Interviewer: The target is a CoA-binding domain-containing protein from Chloroflexota, possibly just one domain of it.

Its sequence: MSKIKELVETPHTFAVVGVSQDKSKYGYELFEVLTKHGHTVMPVNPKYNNIEDCACYPSLAALPKVPDAVISAISPAAAEQLAETCADLHMPVLWMPPGTDSAEAIEVCKQKNLHAIYDICPVFVLKLPRERWTELP

The starting nanobody: QVQLQESGGGLVEAGGSLRLSCLGSGLISNFAIIGWFRQAPGKEREFVASIVSRTGRINYADSVKGRFTISRDNAKNTVYLQMSSLKPEDTAVYYCAGLDKDLSLVWGQGTQVTVSS

Here is the predicted structure of the unmutated complex.
């Protein structure tokens, strides 16, 4: 069973690192698309107290509960530290869409046994019809 | 901000072929991922195909596998969608989209593809 299929098929909780209030940004699109598809999003960005009506947290350590997955909407330059933080906090999954991943971060995930997704963009996935989600790699 | 512009749409008979092009006002190679989506009347916009710039990984929706091919020509600053064995259910407005390195999601304006039976 694909981890991607598992995460998108039924309601799950995601922490999204790098959500902004700028609707043209990827982090906002992730927040909106995940919410529209029935998932719970915990936005993480120290710059904001809220994203629309949703509380925004300053860090992963400040989250009120462990999410089913952490999704990165931050630059690859920060990816290695994000992976280290996720491993230290015992996060079950780190999803680094193309444009947010790095070889160093992927290696941290391997060494720390943190499940990594890095070759698939969740926005691109979630715009598939639901009947097509069984076709996810 | 780089803009994307699709071209190559039109009317074609079932079983026919078309090639769509997506041209950027700036370098397409600066997108981390670029792809094609489509929207039929009254339906949600759906994924068709994508290519990851750094690794070259290509993904297709199952409905188009074996019939459509995505490709990129960096020298021409263009991403293509070669469509073959077209069916009436492929009728839609086709959009090019990309995620730039500043993590902005950029959409083209769309090109109409109509497949007649």

How does this binder sit?

Designer: All the structures and binding effects here are computed predictions, not laboratory measurements. Numbering runs sequentially along each chain.

The binder's CDR1 and CDR2 cover the target's Pro98, and its Arg54 forms a salt bridge with the target's Asp101. Framework residues Phe37 and Phe47 lie against the target's Phe124, while CDR3 hydrogen-bonds along the target's Ser24 to Tyr26. Each substitution is compared with the working design, the best one so far.

Interviewer: Is serine 50 to proline, in CDR2, worth synthesizing for tighter predicted binding?

Designer: Probably not; predicted binding looks unchanged. Serine touches the target's Phe124, whereas proline has no steady partner. The binder's Leu105 gains contact with the target's Tyr26, but its Phe37 loses the target's Lys127. These changes may offset each other, and the working design keeps serine.

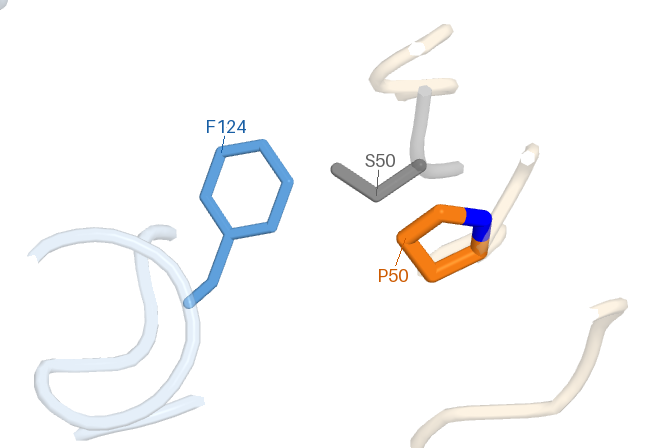
Serine 50 to proline beside the target's Phe124, with the old side chain gray, the new one orange and target residues blue. Here and below, any dashes link polar atoms that lie close in one sampled model; the text follows the consensus of the predictions, so the two can differ.

Interviewer: Would you expect leucine 103 to valine, in CDR3, to help engagement?

Designer: No, it is predicted to hinder it. Leucine nestles against the target's Ala73, Ile74 and Thr100, and its backbone hydrogen-bonds to that of Tyr26. With valine, the binder's placement is uncertain. The shorter, earlier-branching side chain may fail to fill that space.

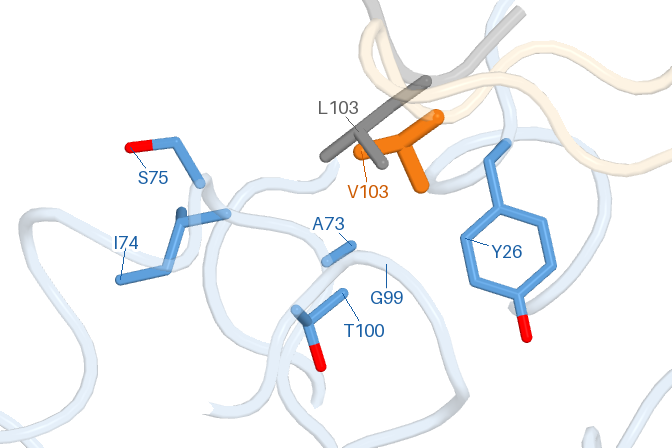
Leucine 103 to valine, with the target's Tyr26, Ala73, Ile74 and Thr100.

Interviewer: Which way does binding move with leucine 103 to aspartate?

Designer: Sharply downward, by prediction, and no reliable arrangement emerges. A charged group would lose favorable contact with water in leucine's largely nonpolar site, which may explain why it fares worse than valine. Leucine stays.

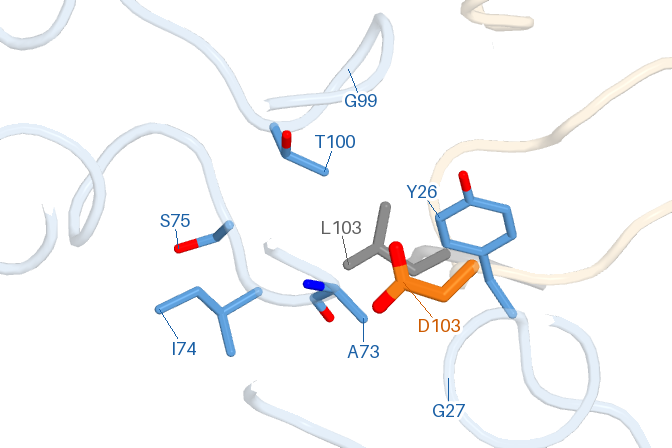
Leucine 103 to aspartate, near the target's Tyr26, Ala73, Ile74 and Thr100.

Interviewer: Is valine 52 to alanine, in CDR2, worth making?

Designer: No, it is predicted to bind worse. Valine rests against the ring of the target's Pro98. The alanine design has no dependable placement, perhaps because trimming the side chain leaves a gap there.

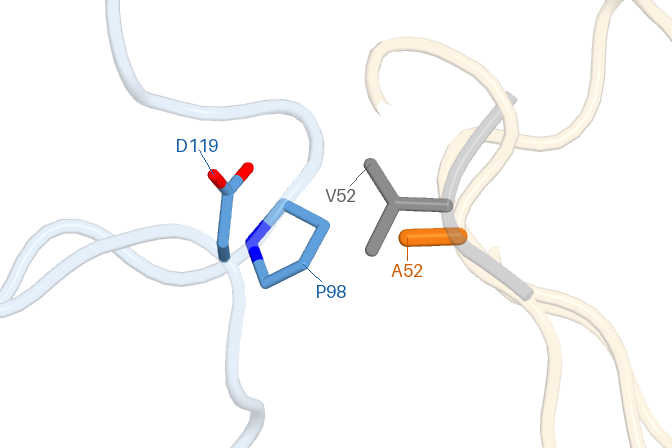
Valine 52 to alanine, with the target's Pro98 and Asp119.

Interviewer: Should alanine 32 to leucine, in CDR1, help?

Designer: No, I expect it to hinder engagement. Alanine also touches the target's Pro98, and with leucine the fit becomes doubtful. There may be room for little more than a methyl group.

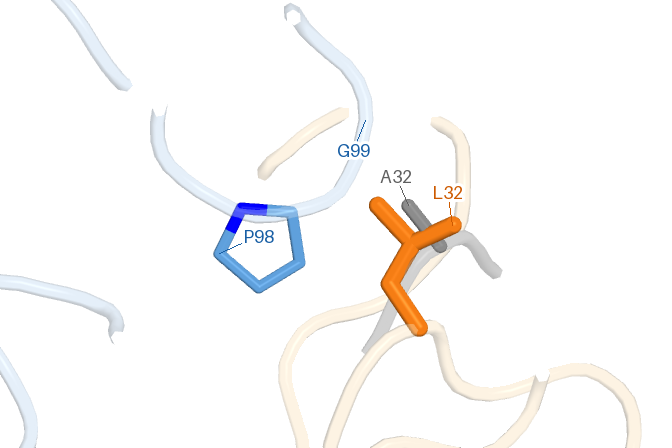
Alanine 32 to leucine, beside the target's Pro98 and Gly99.

Interviewer: What direction does valine 52 to methionine take?

Designer: Downward: predicted binding deteriorates. Valine's contact with the target's Pro98 gives way to an unresolved interface. Methionine is nonpolar too, but longer and more flexible, so shape seems to matter.

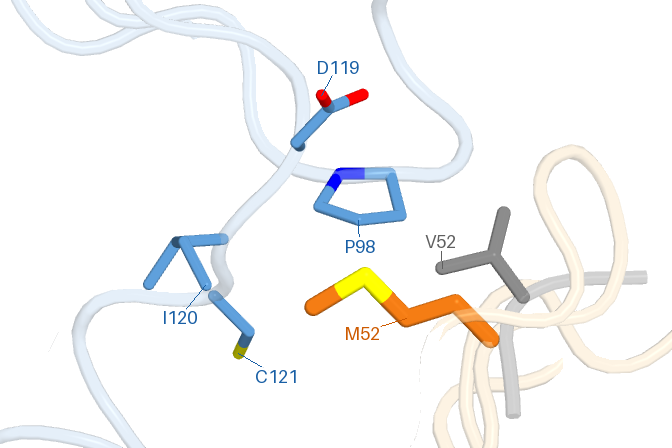
Valine 52 to methionine, with the target's Pro98, Asp119, Ile120 and Cys121.

Interviewer: Would isoleucine 33 to methionine, in CDR1, be worth synthesizing?

Designer: No, its predicted binding is weaker. Isoleucine spans the target's Pro98 and Phe124. Methionine gives no trustworthy arrangement, possibly because an unbranched chain fits less snugly between those rings.

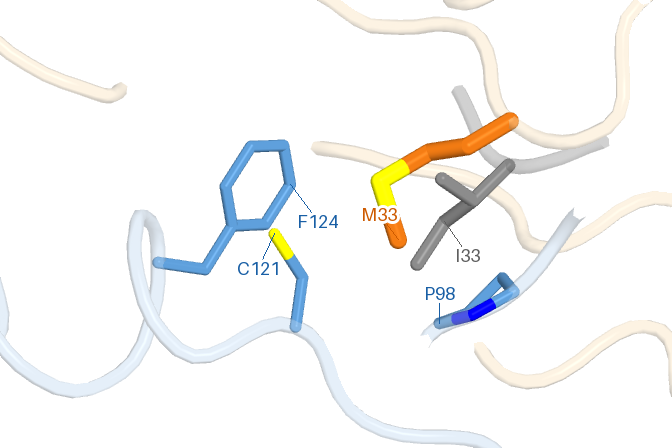
Isoleucine 33 to methionine, among the target's Pro98, Cys121 and Phe124.

Interviewer: Do you expect glycine 35 to glutamate, also in CDR1, to aid engagement?

Designer: No, it is expected to get in the way. Glycine only grazes the target's Phe124, and with glutamate the binder's position is unclear. Having no side chain may leave room for that ring, which glutamate would crowd with bulk and charge.

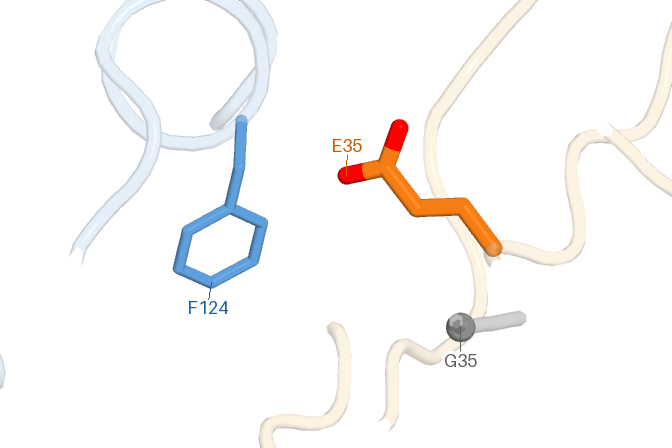
Glycine 35 to glutamate, next to the target's Phe124.

Interviewer: And the direction for valine 52 to phenylalanine?

Designer: Predicted binding falls, again without a settled placement. An aromatic ring may be too bulky against the target's Pro98. Smaller, longer and bulkier replacements all lose, suggesting that valine's compact shape suits this spot.

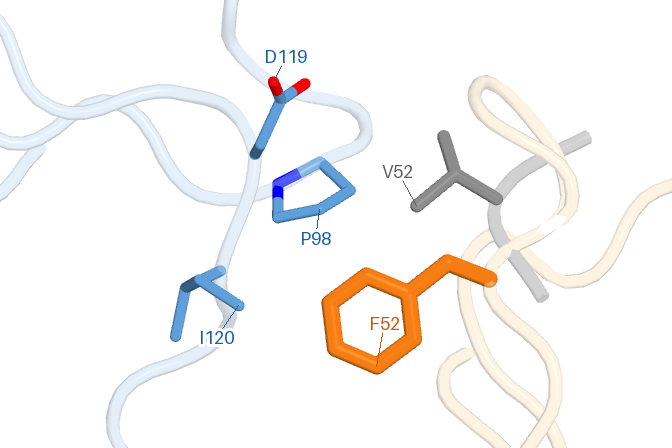
Valine 52 to phenylalanine, with the target's Pro98, Asp119 and Ile120.

Interviewer: Is serine 50 to glycine worth making?

Designer: No, it is predicted to bind less well. The side chain touching the target's Phe124 disappears, and the complex becomes uncertain. Proline loses that contact without a penalty, so glycine's extra backbone flexibility may be the problem.

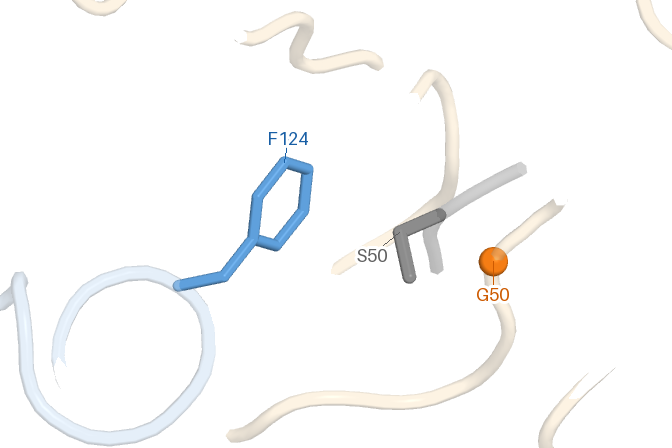
Serine 50 to glycine, beside the target's Phe124.

Interviewer: Would arginine 57 to lysine, in CDR2, help the binder engage?

Designer: No, the prediction is that it hinders. Arginine lies against the target's Asp119 without forming a salt bridge. Lysine keeps the positive charge yet yields no convincing fit, so charge alone seems insufficient. The working design is still the starting one.

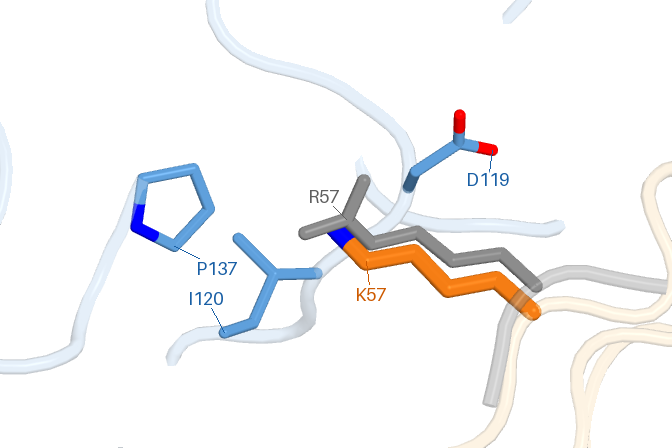
Arginine 57 to lysine, with the target's Asp119, Ile120 and Pro137.

Interviewer: Which way does serine 50 to aspartate shift binding?

Designer: Upward: predicted binding improves. Like serine, aspartate touches the target's Phe124, and the binder's Val52 and Thr55 now reach the target's Asp119. CDR2 may be settling closer, though the contacts don't explain why aspartate would cause that. Asp50 joins the working design.

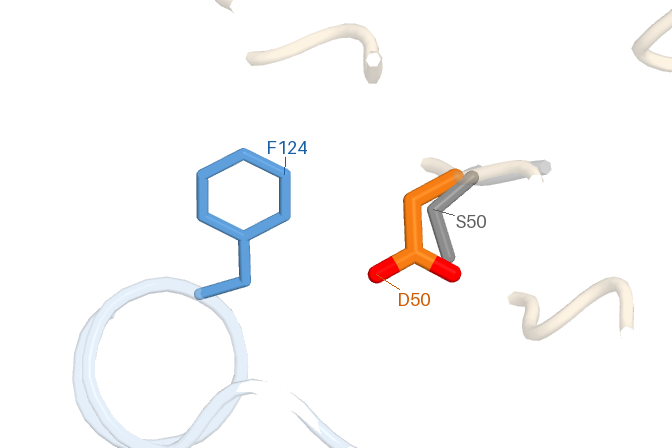
Serine 50 to aspartate, alongside the target's Phe124.

Interviewer: Is aspartate 102 to proline, in CDR3, worth synthesizing?

Designer: No, it is predicted to bind far worse. Aspartate makes a hydrogen bond involving backbone with the target's Lys25, whereas proline merely brushes that residue. Proline lacks a backbone NH and restricts the chain's geometry, so it may distort the loop.

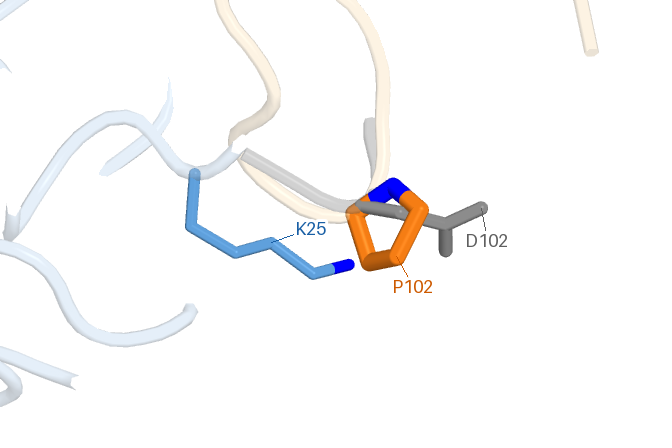
Aspartate 102 to proline, near the target's Lys25.

Interviewer: Would you expect isoleucine 33 to serine to help?

Designer: No, it is expected to hinder engagement severely, and the binder cannot be placed with confidence. Small, polar serine presumably cannot replace isoleucine's nonpolar surface against the target's Pro98 and Phe124. Isoleucine stays.

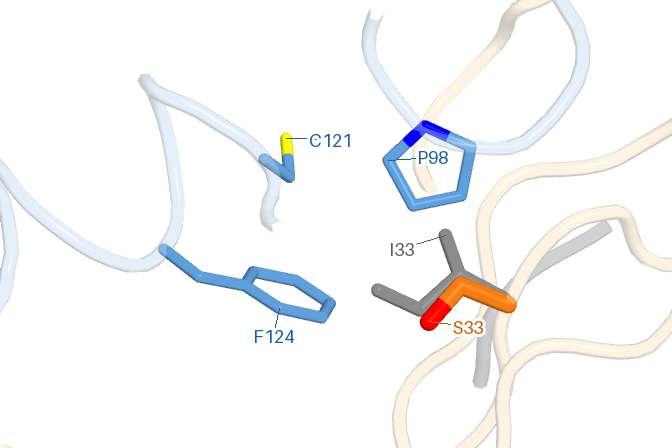
Isoleucine 33 to serine, with the target's Pro98, Cys121 and Phe124.

Interviewer: What is the direction for arginine 57 to alanine?

Designer: Upward, in the prediction. Alanine still touches the target's Asp119, so that contact needs neither length nor charge. Shedding a flexible side chain may ease the fit, but the contacts show no clear cause. This design also carries Asp50, which the lysine design lacks, so the two aren't directly comparable. Ala57 is carried forward.

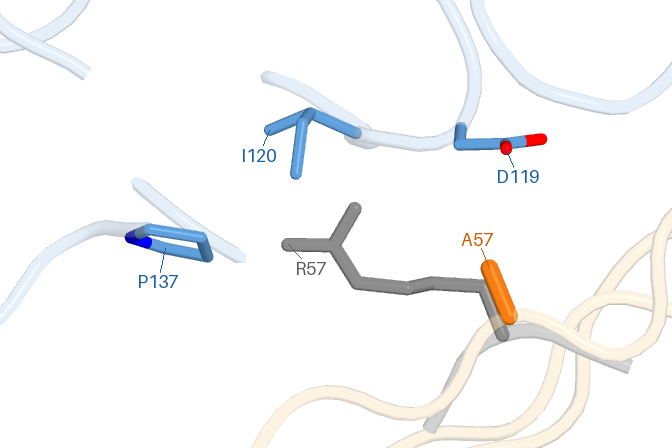
Arginine 57 to alanine, near the target's Asp119, Ile120 and Pro137.

Interviewer: Is serine 104 to tyrosine, in CDR3, worth making?

Designer: Yes, very likely; the predicted gain is large. Serine hydrogen-bonds to the target's Lys25, while tyrosine instead lies against both Ser24 and Lys25. Aromatic rings often sit well along lysine's carbon chain.

Elsewhere, the binder's Glu44 gains a salt bridge with the target's Lys36. Its Phe47 adds contact with the target's Val125 and a backbone hydrogen bond to Lys127, suggesting that the whole binder seats better. Tyr104 enters the working design.

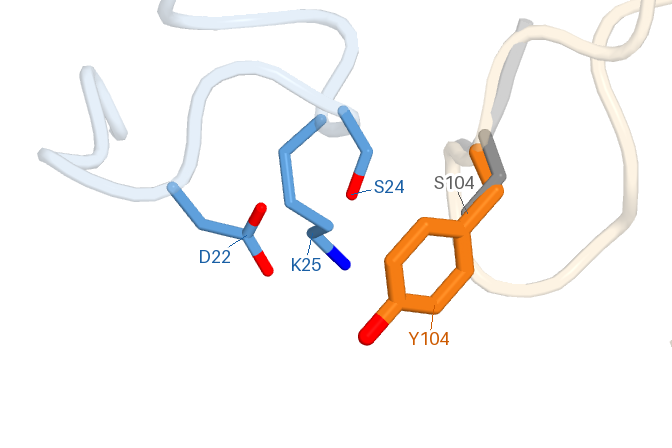
Serine 104 to tyrosine, with the target's Asp22, Ser24 and Lys25.

Interviewer: Which design is best overall?

Designer: The one combining Asp50, Ala57 and Tyr104. It is predicted to bind far better than the start, with a confidently modelled interface.

Its sequence: QVQLQESGGGLVEAGGSLRLSCLGSGLISNFAIIGWFRQAPGKEREFVADIVSRTGAINYADSVKGRFTISRDNAKNTVYLQMSSLKPEDTAVYYCAGLDKDLYLVWGQGTQVTVSS

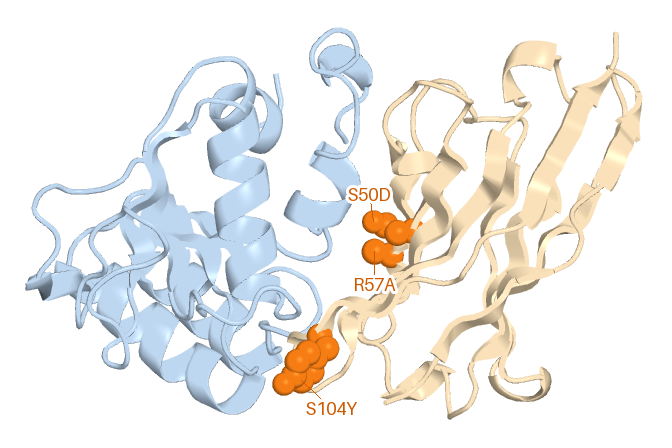
The final complex, with the target pale blue, the binder pale orange and side chains that differ from the start as orange spheres.

Interviewer: What does this target want from a binder?

Designer: The predictions favor closely fitted nonpolar residues around the target's Pro98 and Phe124: the binder's Ala32, Ile33 and Val52, with Gly35 leaving space. Framework Phe37 and Phe47 also cover Phe124, though neither is varied here.

In CDR2, they favor aspartate at 50 and, alongside it, small alanine at 57 facing the target's Asp119. In CDR3, they favor Leu103 against the target's Ile74 and Thr100, an aromatic Tyr104 along its Ser24 and Lys25, and intact backbone hydrogen bonds to that stretch.

The costliest predicted changes are charge at binder position 103, a small polar residue at 33 and proline at 102. Also avoid bulk at 32 and 35, resizing 52, glycine at 50 and lysine at 57. Even conservative substitutions at 33 and 103 are predicted to weaken binding.